# Mutations in a minibinder against a Butyrivibrio integrase domain protein

The starting design was a 74-residue helical minibinder modelled against an AP2-like DNA-binding integrase domain-containing protein from Butyrivibrio. All structures and binding effects described here were computed, not measured.

Target: MPEGVFVCYRHGKNTKWYQELKDSSGKITRNYISKKERKLATKLAQKTYYSKLLSSKKSQYENVKRFLKYDKAPTAYQLLEEAADVDHLLDEVIYKKAWEKEAYQKSKKYPEALKIKTKKGELVRSKSEAFIADCLFELNISYRYECEIDVSGASIYPDFTILHPTSKKIFIWEHLGLMDDPSYVKISLGKIPLYMSASYMPGVNLLLTYESEEHPLDYALVREMIQFYFL

Starting design: SRERILRELDRASDDIDDALRRDPDQAGALKVELATYRGFARYVRDGLPDDELPEAYGRLQFHVRLVGRQIRRR

In silico complex, binder last:
Amino acid sequence: MPEGVFVCYRHGKNTKWYQELKDSSGKITRNYISKKERKLATKLAQKTYYSKLLSSKKSQYENVKRFLKYDKAPTAYQLLEEAADVDHLLDEVIYKKAWEKEAYQKSKKYPEALKIKTKKGELVRSKSEAFIADCLFELNISYRYECEIDVSGASIYPDFTILHPTSKKIFIWEHLGLMDDPSYVKISLGKIPLYMSASYMPGVNLLLTYESEEHPLDYALVREMIQFYFL
Amino acid sequence: SRERILRELDRASDDIDDALRRDPDQAGALKVELATYRGFARYVRDGLPDDELPEAYGRLQFHVRLVGRQIRRR
């Protein structure tokens, strides 16, 4: 690549091409480029363009990085929580829309197990999870799949986090699908006190369903739970 | 009343303990249900206001009845 930068002067209908060079003392000189040396002018102009483009992209990157560091604006759902609309003056559709559009961190564990597509268009880990998800979706009940929640400083990822359509309260639904595996049972038991420490009480706002190889999930039970808790 | 609900929860916990001895195939689900009953009893004793108690207990009774059908299904 040729040394220096390309400079072009417009003088009436004509242009004049220069190679601008900067010495170690910071002094700038400009060497005329003849129109016969079009190949040199082209290489130098391309170098100059890409150098300026790189500087522009670096500046844009630093601006985005600064914005993300200092952005404290509340999300649409955070504004609804701040309002604490206990008189229900704000429409359910507003809550549903704001909550469904809020970004959340999903579990990254075992991505190869995400094999079954739901009607909402997401991948889940089992037929039972897909059935629960599809029932909620068909009834227009808003849910998040494997949404991170903070419980006493620990991050956990319940199967479903559900916005109640009328009360706007958050419900958790855990489908405990491996109840014939003692290690899985031990982990599941350990989650109960964690949920309770965050005010998620089994049977009240923490819904539990159970499955094992010999005792598959009863899908009629899923429909009855949805009817009782959410409708 | 609060006291009656706590007695009913103690009885339900005893029933689950008996089931654990009789049905080892469902031991995992029964252990989690036992933790559920004990957790709710603690919730009733320590924090649940009297005006919220009937609704919360009604939800628990529904959950327990429905999930009990699942656990004991043949």

Residues numbered up to 74 belong to the binder, and higher numbers to the target. The binder's second and third helices lay across a largely hydrophobic surface. Ala29, Val32, Glu33, Val67 and Ile71 surrounded target Tyr210, while Phe62, Leu66 and Arg69 faced the target helix bearing Leu221, Glu224 and Phe228.

## 1. Gln26 to Glu, Leu66 to Tyr

Gln26, in a loop, touched target His215, and Leu66 met Leu221 and Glu224. The mutant was predicted to be a worse binder and was dropped. Glu26 sat near the like-charged Glu214, and Tyr66 lost Leu221, so repulsion or poorer packing could have been responsible.

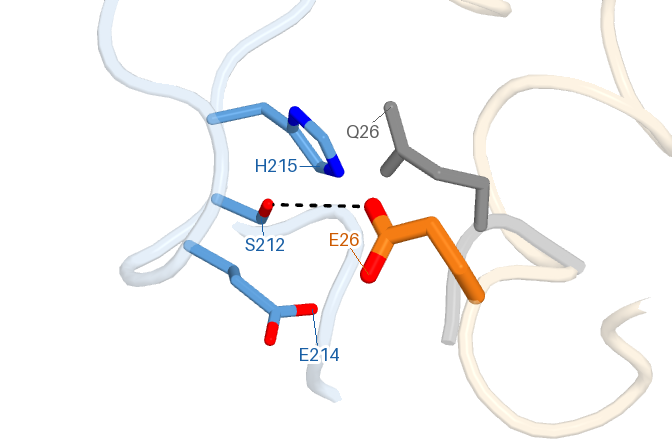
Gln26 to Glu near target Glu214 and His215, with the old side chain gray, the new one orange and target residues blue. Only one of the repeated predictions is pictured each time, with dashes for its possible hydrogen bonds; the text goes by what most predictions agree on, which may be fewer bonds.

## 2. Gly28 to Gln, Arg59 to Glu, Ile71 to Pro

Gly28 grazed target Met179 and Val185, and Ile71 touched Tyr210. Arg59 lay against Val204, Phe228 and Tyr229 and hydrogen-bonded to the Val204 backbone. According to the model, these mutations greatly decreased binding. Gln28 reached Val185, Glu59 lost Val204, Pro71 shifted to His215, and Glu33 left Tyr210. Proline may have distorted the third helix, but no mutation was isolated.

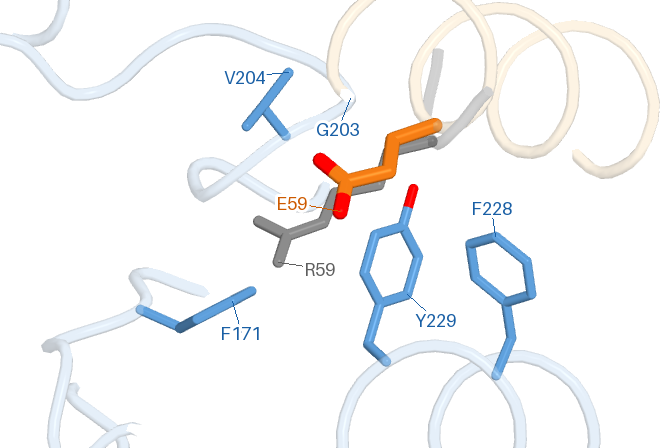
Arg59 to Glu beside target Val204, Phe228 and Tyr229.

## 3. Arg59 to Asn, Gln70 to Ser

Arg59 bridged target Val204 and Phe228, while Gln70 touched Leu221 and hydrogen-bonded to the Tyr210 backbone. The predicted interaction roughly matched that of the starting design, which was retained. Asn59 bonded to the Gly203 backbone, and Ser70 only brushed Leu221. Neither long side chain appeared essential.

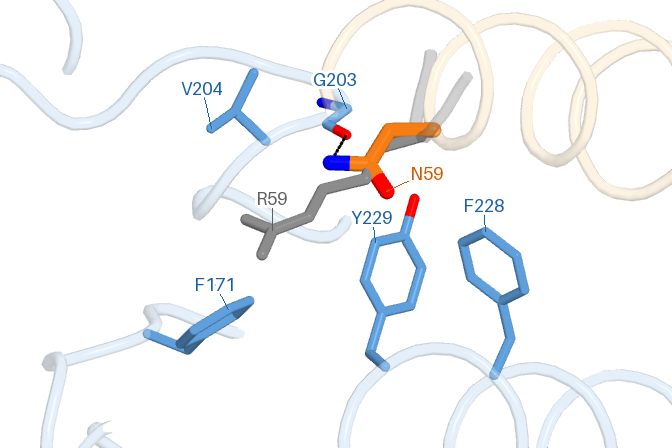
Arg59 to Asn beside target Gly203, Val204 and Phe228.

## 4. Gln26, Ala29 and Arg59 to Tyr

These residues touched target His215, Tyr210 and the Val204 region, respectively. With tyrosine at each, binding was predicted to be strongly disfavoured. Tyr26 hydrogen-bonded to His215, Tyr29 stayed against Tyr210, and Tyr59 added Gly203 but lost its hydrogen bonds. Ile71 left Tyr210, suggesting that the added bulk displaced the binder.

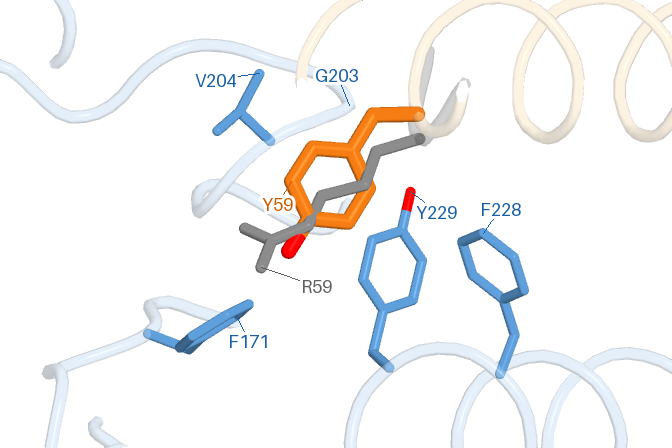
Arg59 to Tyr beside target Gly203, Val204, Phe228 and Tyr229.

## 5. Glu33 to Tyr, Gly58 to Asn

Glu33 hydrogen-bonded to target Tyr210, and Gly58 skimmed Phe228. This was probably a worse binder, by prediction. Asn58 met Phe228, and Tyr33 touched Tyr210 without the hydrogen bond. Ile71 lost Tyr210 and Gln70 lost Leu221, so a wider loosening may have contributed.

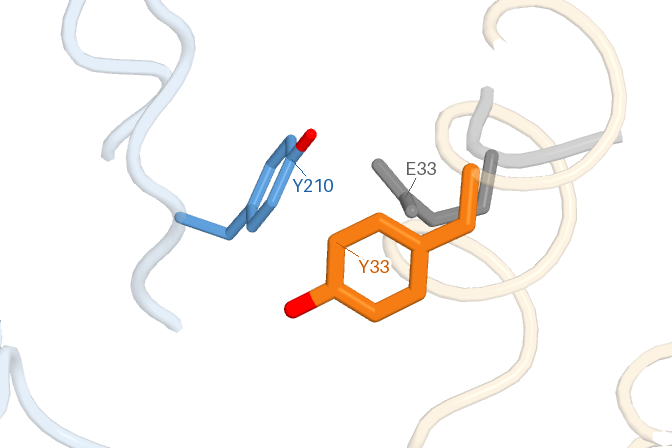
Glu33 to Tyr beside target Tyr210.

## 6. Ala29 to Val, Phe62 to Val, Arg69 to Glu

Ala29 touched target Tyr210, Phe62 spanned Glu224, Met225, Phe228 and Tyr229, and Arg69 formed a salt bridge with Glu224. In the model, binding was essentially unaffected, and the mutations were not kept. Val29 added Met179, Val62 retained only Phe228, and Glu69 made no lasting contact. The salt bridge and ring seemed dispensable, unless gains elsewhere offset their loss.

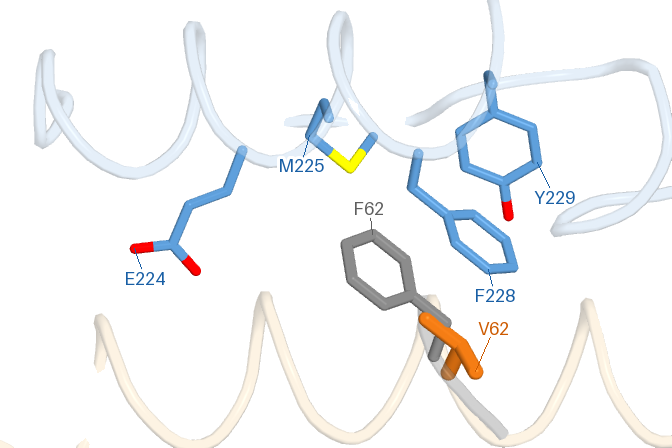
Phe62 to Val beside target Glu224, Met225, Phe228 and Tyr229.

## 7. Leu60 to Tyr, Phe62 to Leu, Ile71 to Lys

Leu60 grazed target Pro202 and Gly203, Phe62 lay against the Phe228 helix, and Ile71 touched Tyr210. The computed interaction was about as strong as that of the starting design, which remained the best so far. Tyr60 settled against Pro202, and His63 gained a hydrogen bond to the Leu208 backbone. These gains may have balanced Leu62 keeping only Phe228, and Lys71 and Glu33 withdrawing from Tyr210.

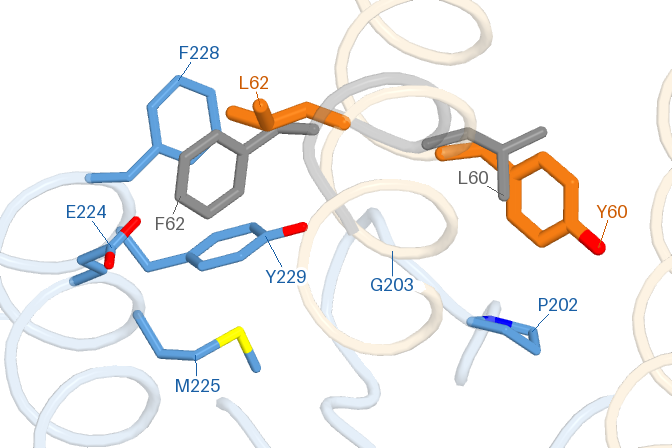
Phe62 to Leu and Leu60 to Tyr near target Phe228 and Pro202.

## 8. His63 to Trp, Gln70 to Trp

His63 touched target Gly203, and Gln70 met Leu221 and the Tyr210 backbone. Binding was predicted to be little affected, and neither mutation was kept. Trp63 still touched only Gly203. Trp70 covered Tyr210, Asp218 and Leu221, perhaps compensating for its lost backbone hydrogen bond.

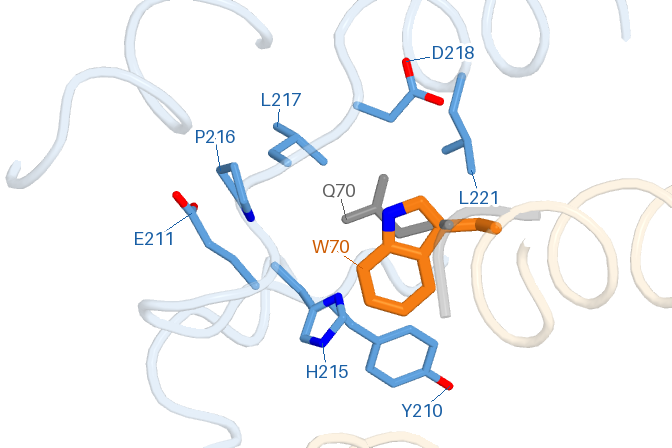
Gln70 to Trp among target Tyr210, Asp218 and Leu221.

## 9. Gly28 to Phe, Phe62 to Trp, Arg73 to Gln

Gly28 lay near target Met179, Phe62 rested against the Phe228 helix, and Arg73 brushed His215 and Asp218. The mutant was predicted to be a much worse binder. Phe28 reached Met179 and Tyr210, Trp62 lost Glu224, and Gln73 made no stable contact. As in design 2, enlarging Gly28 coincided with Gln26 leaving His215 and Glu33 leaving Tyr210, which suggested crowding.

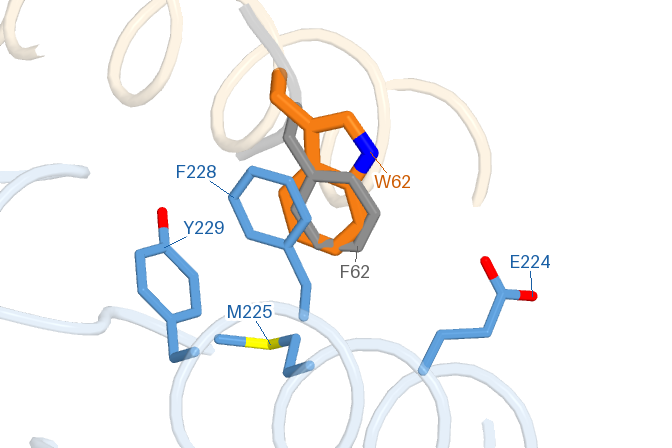
Phe62 to Trp beside target Met225, Phe228 and Tyr229.

## 10. Phe40 to Leu, Ala56 to Asp, Arg73 to Asp

Phe40 touched target Val204, while Ala56 and Arg73 made only glancing contacts. According to the model, binding stayed about the same, so the starting design was retained. Leu40 moved to Met196 and Pro202, and Leu60 took over Val204, apparently preserving the hydrophobic cover. Neither aspartate engaged the target.

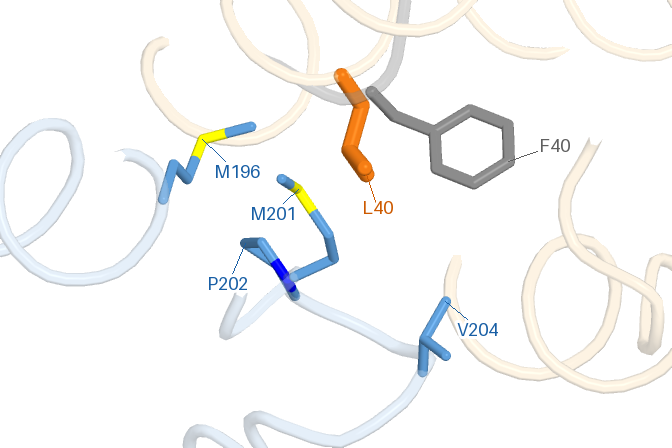
Phe40 to Leu among target Met196, Pro202 and Val204.

## 11. Tyr43 to Trp, Leu66 to Val

Tyr43 rested against target Met201, and Leu66 against Leu221 and Glu224. The predicted interaction was stronger, and this became the best design so far. Trp43 kept Met201 and Val66 kept Leu221, while Val32 gained Leu176 and Ala56 gained Val204. A compact residue at 66 may have let the helices seat more closely, although the mutations were not separated.

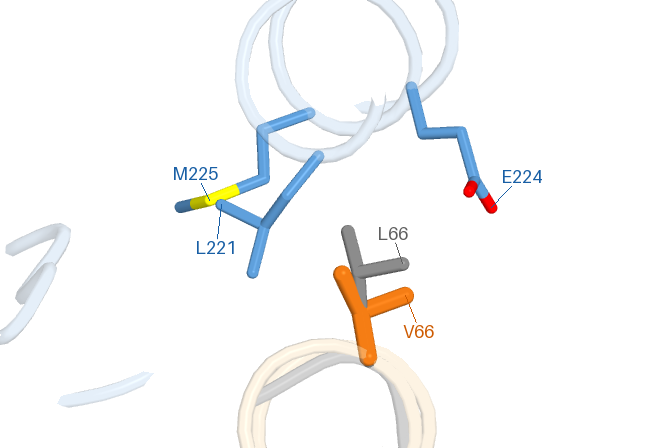
Leu66 to Val beside target Leu221, Glu224 and Met225.

## 12. Tyr37 to His, Leu60 to Phe, Gln70 to His

In design 11, Tyr37 had no lasting target contact, Leu60 grazed Pro202 and Gly203, and Gln70 hydrogen-bonded to the Tyr210 and Pro216 backbones. Binding was predicted to improve, and all three mutations were carried forward. His37 remained unengaged, Phe60 met Pro202, and Trp43 added Val204. His70 kept the Tyr210 bond while lying against Leu217 and Leu221. Combining that bond with ring packing, as Ser70 and Trp70 had not, plausibly helped.

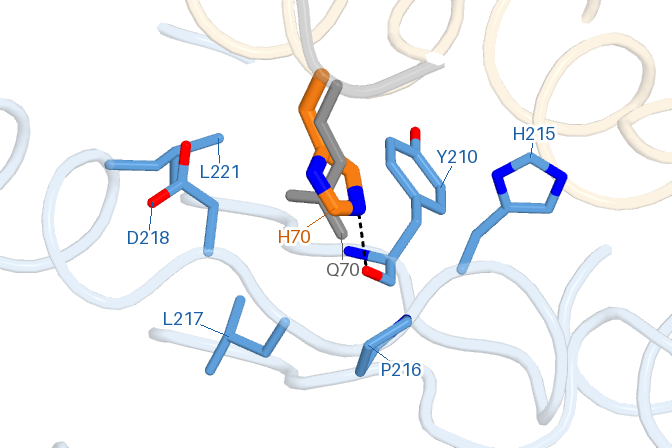
Gln70 to His among target Tyr210, Pro216, Leu217 and Leu221.

## 13. Val32 to Ile, Trp43 to Tyr, Val66 to Ile

In design 12, Val32 sat among target Leu176, Leu189, Ile192 and Tyr210. Trp43 touched Met201 and Val204, and Val66 met Leu221, Glu224 and Met225. The change was predicted to be roughly neutral and was not kept. Ile32 added Ser188, Tyr43 lost Val204, and Ile66 had the same partners as valine. Tryptophan at 43 therefore seemed inessential in this combination.

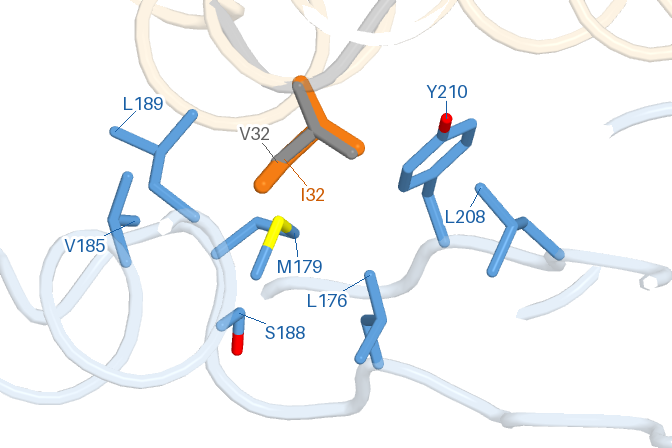
Val32 to Ile among target Leu176, Ser188, Leu189 and Tyr210.

## 14. Gly39 to Glu, Phe40 to Leu

Both residues skimmed target Met196, and Phe40 also brushed Pro202 and Val204. According to the model, binding fell sharply relative to design 12. Glu39 pressed against Ile192 and Met196, Leu40 touched Pro202, and Val32 lost Leu176. Leu40 had been tolerated in design 10, so the charge and bulk of Glu39 against hydrophobic residues were the likelier cause.

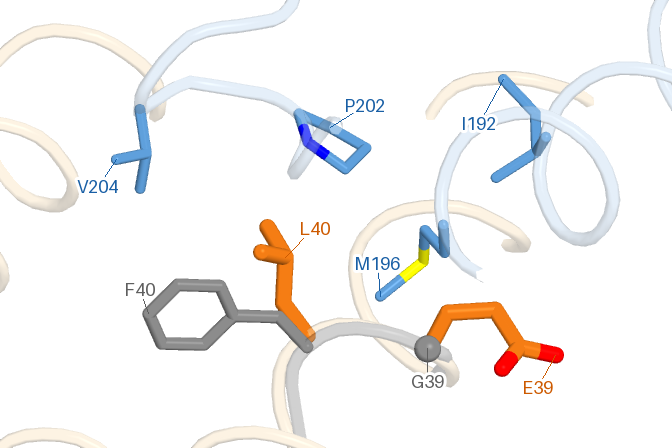
Phe40 to Leu and Gly39 to Glu near target Ile192, Met196 and Pro202.

## 15. Gly28 to Val, Ala29 to Val

Gly28 grazed target Met179 and Val185, and Ala29 touched Tyr210. The predicted interaction was far weaker than that of design 12. Val28 met Val185, but Val29 left Tyr210, Gln26 lost His215 and Val32 lost Leu176. Since Val29 had been tolerated in design 6, crowding at position 28 was the more probable explanation.

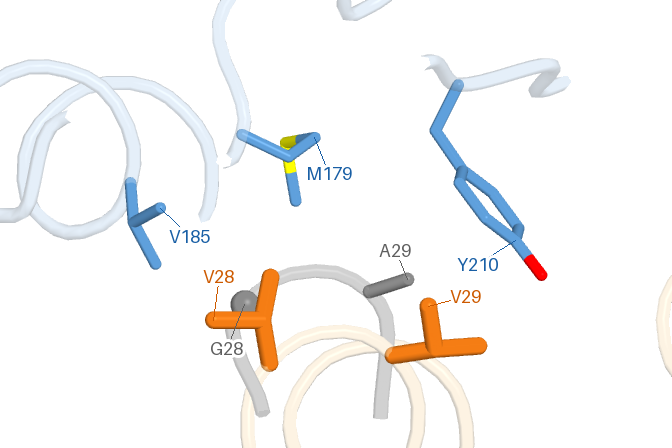
Gly28 to Val and Ala29 to Val near target Met179, Val185 and Tyr210.

## The best design and the target's preferences

Design 12 was the best overall, with a confidently modelled interface and much better predicted binding than the start. It carried His37, Trp43, Phe60, Val66 and His70.

Final design: SRERILRELDRASDDIDDALRRDPDQAGALKVELATHRGFARWVRDGLPDDELPEAYGRFQFHVRVVGRHIRRR

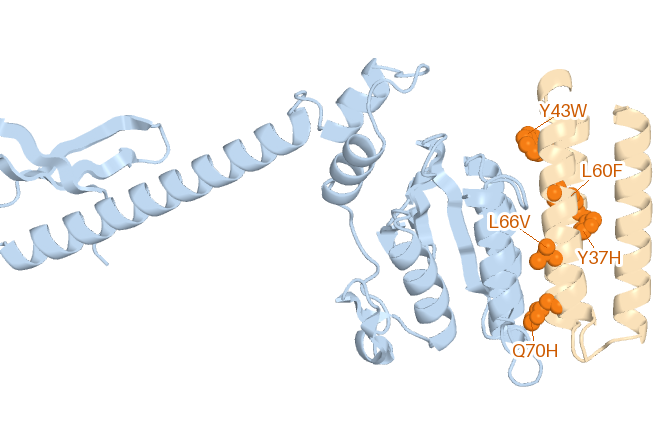
The final complex, with the target pale blue, the binder pale orange and side chains differing from the start as orange spheres.

The predictions favoured close hydrophobic packing secured by hydrogen bonds. Around target Tyr210, this meant alanine at 29, valine or isoleucine at 32, glutamate at 33, and aliphatic residues at 67 and 71. Aromatic rings at 43 and 60 covered Met201 and Pro202, and valine or isoleucine at 66 suited Leu221. Histidines at 63 and 70 combined packing with bonds to the target backbone. Arg59, Phe62 and Arg69 contacted the target but were replaceable in some combinations.

The predictions argued against replacing Gly28, since every such design fared far worse, though always alongside other mutations. More tentatively, they disfavoured glutamate at 26 or 39, tyrosine at 33 or 66, and proline at 71.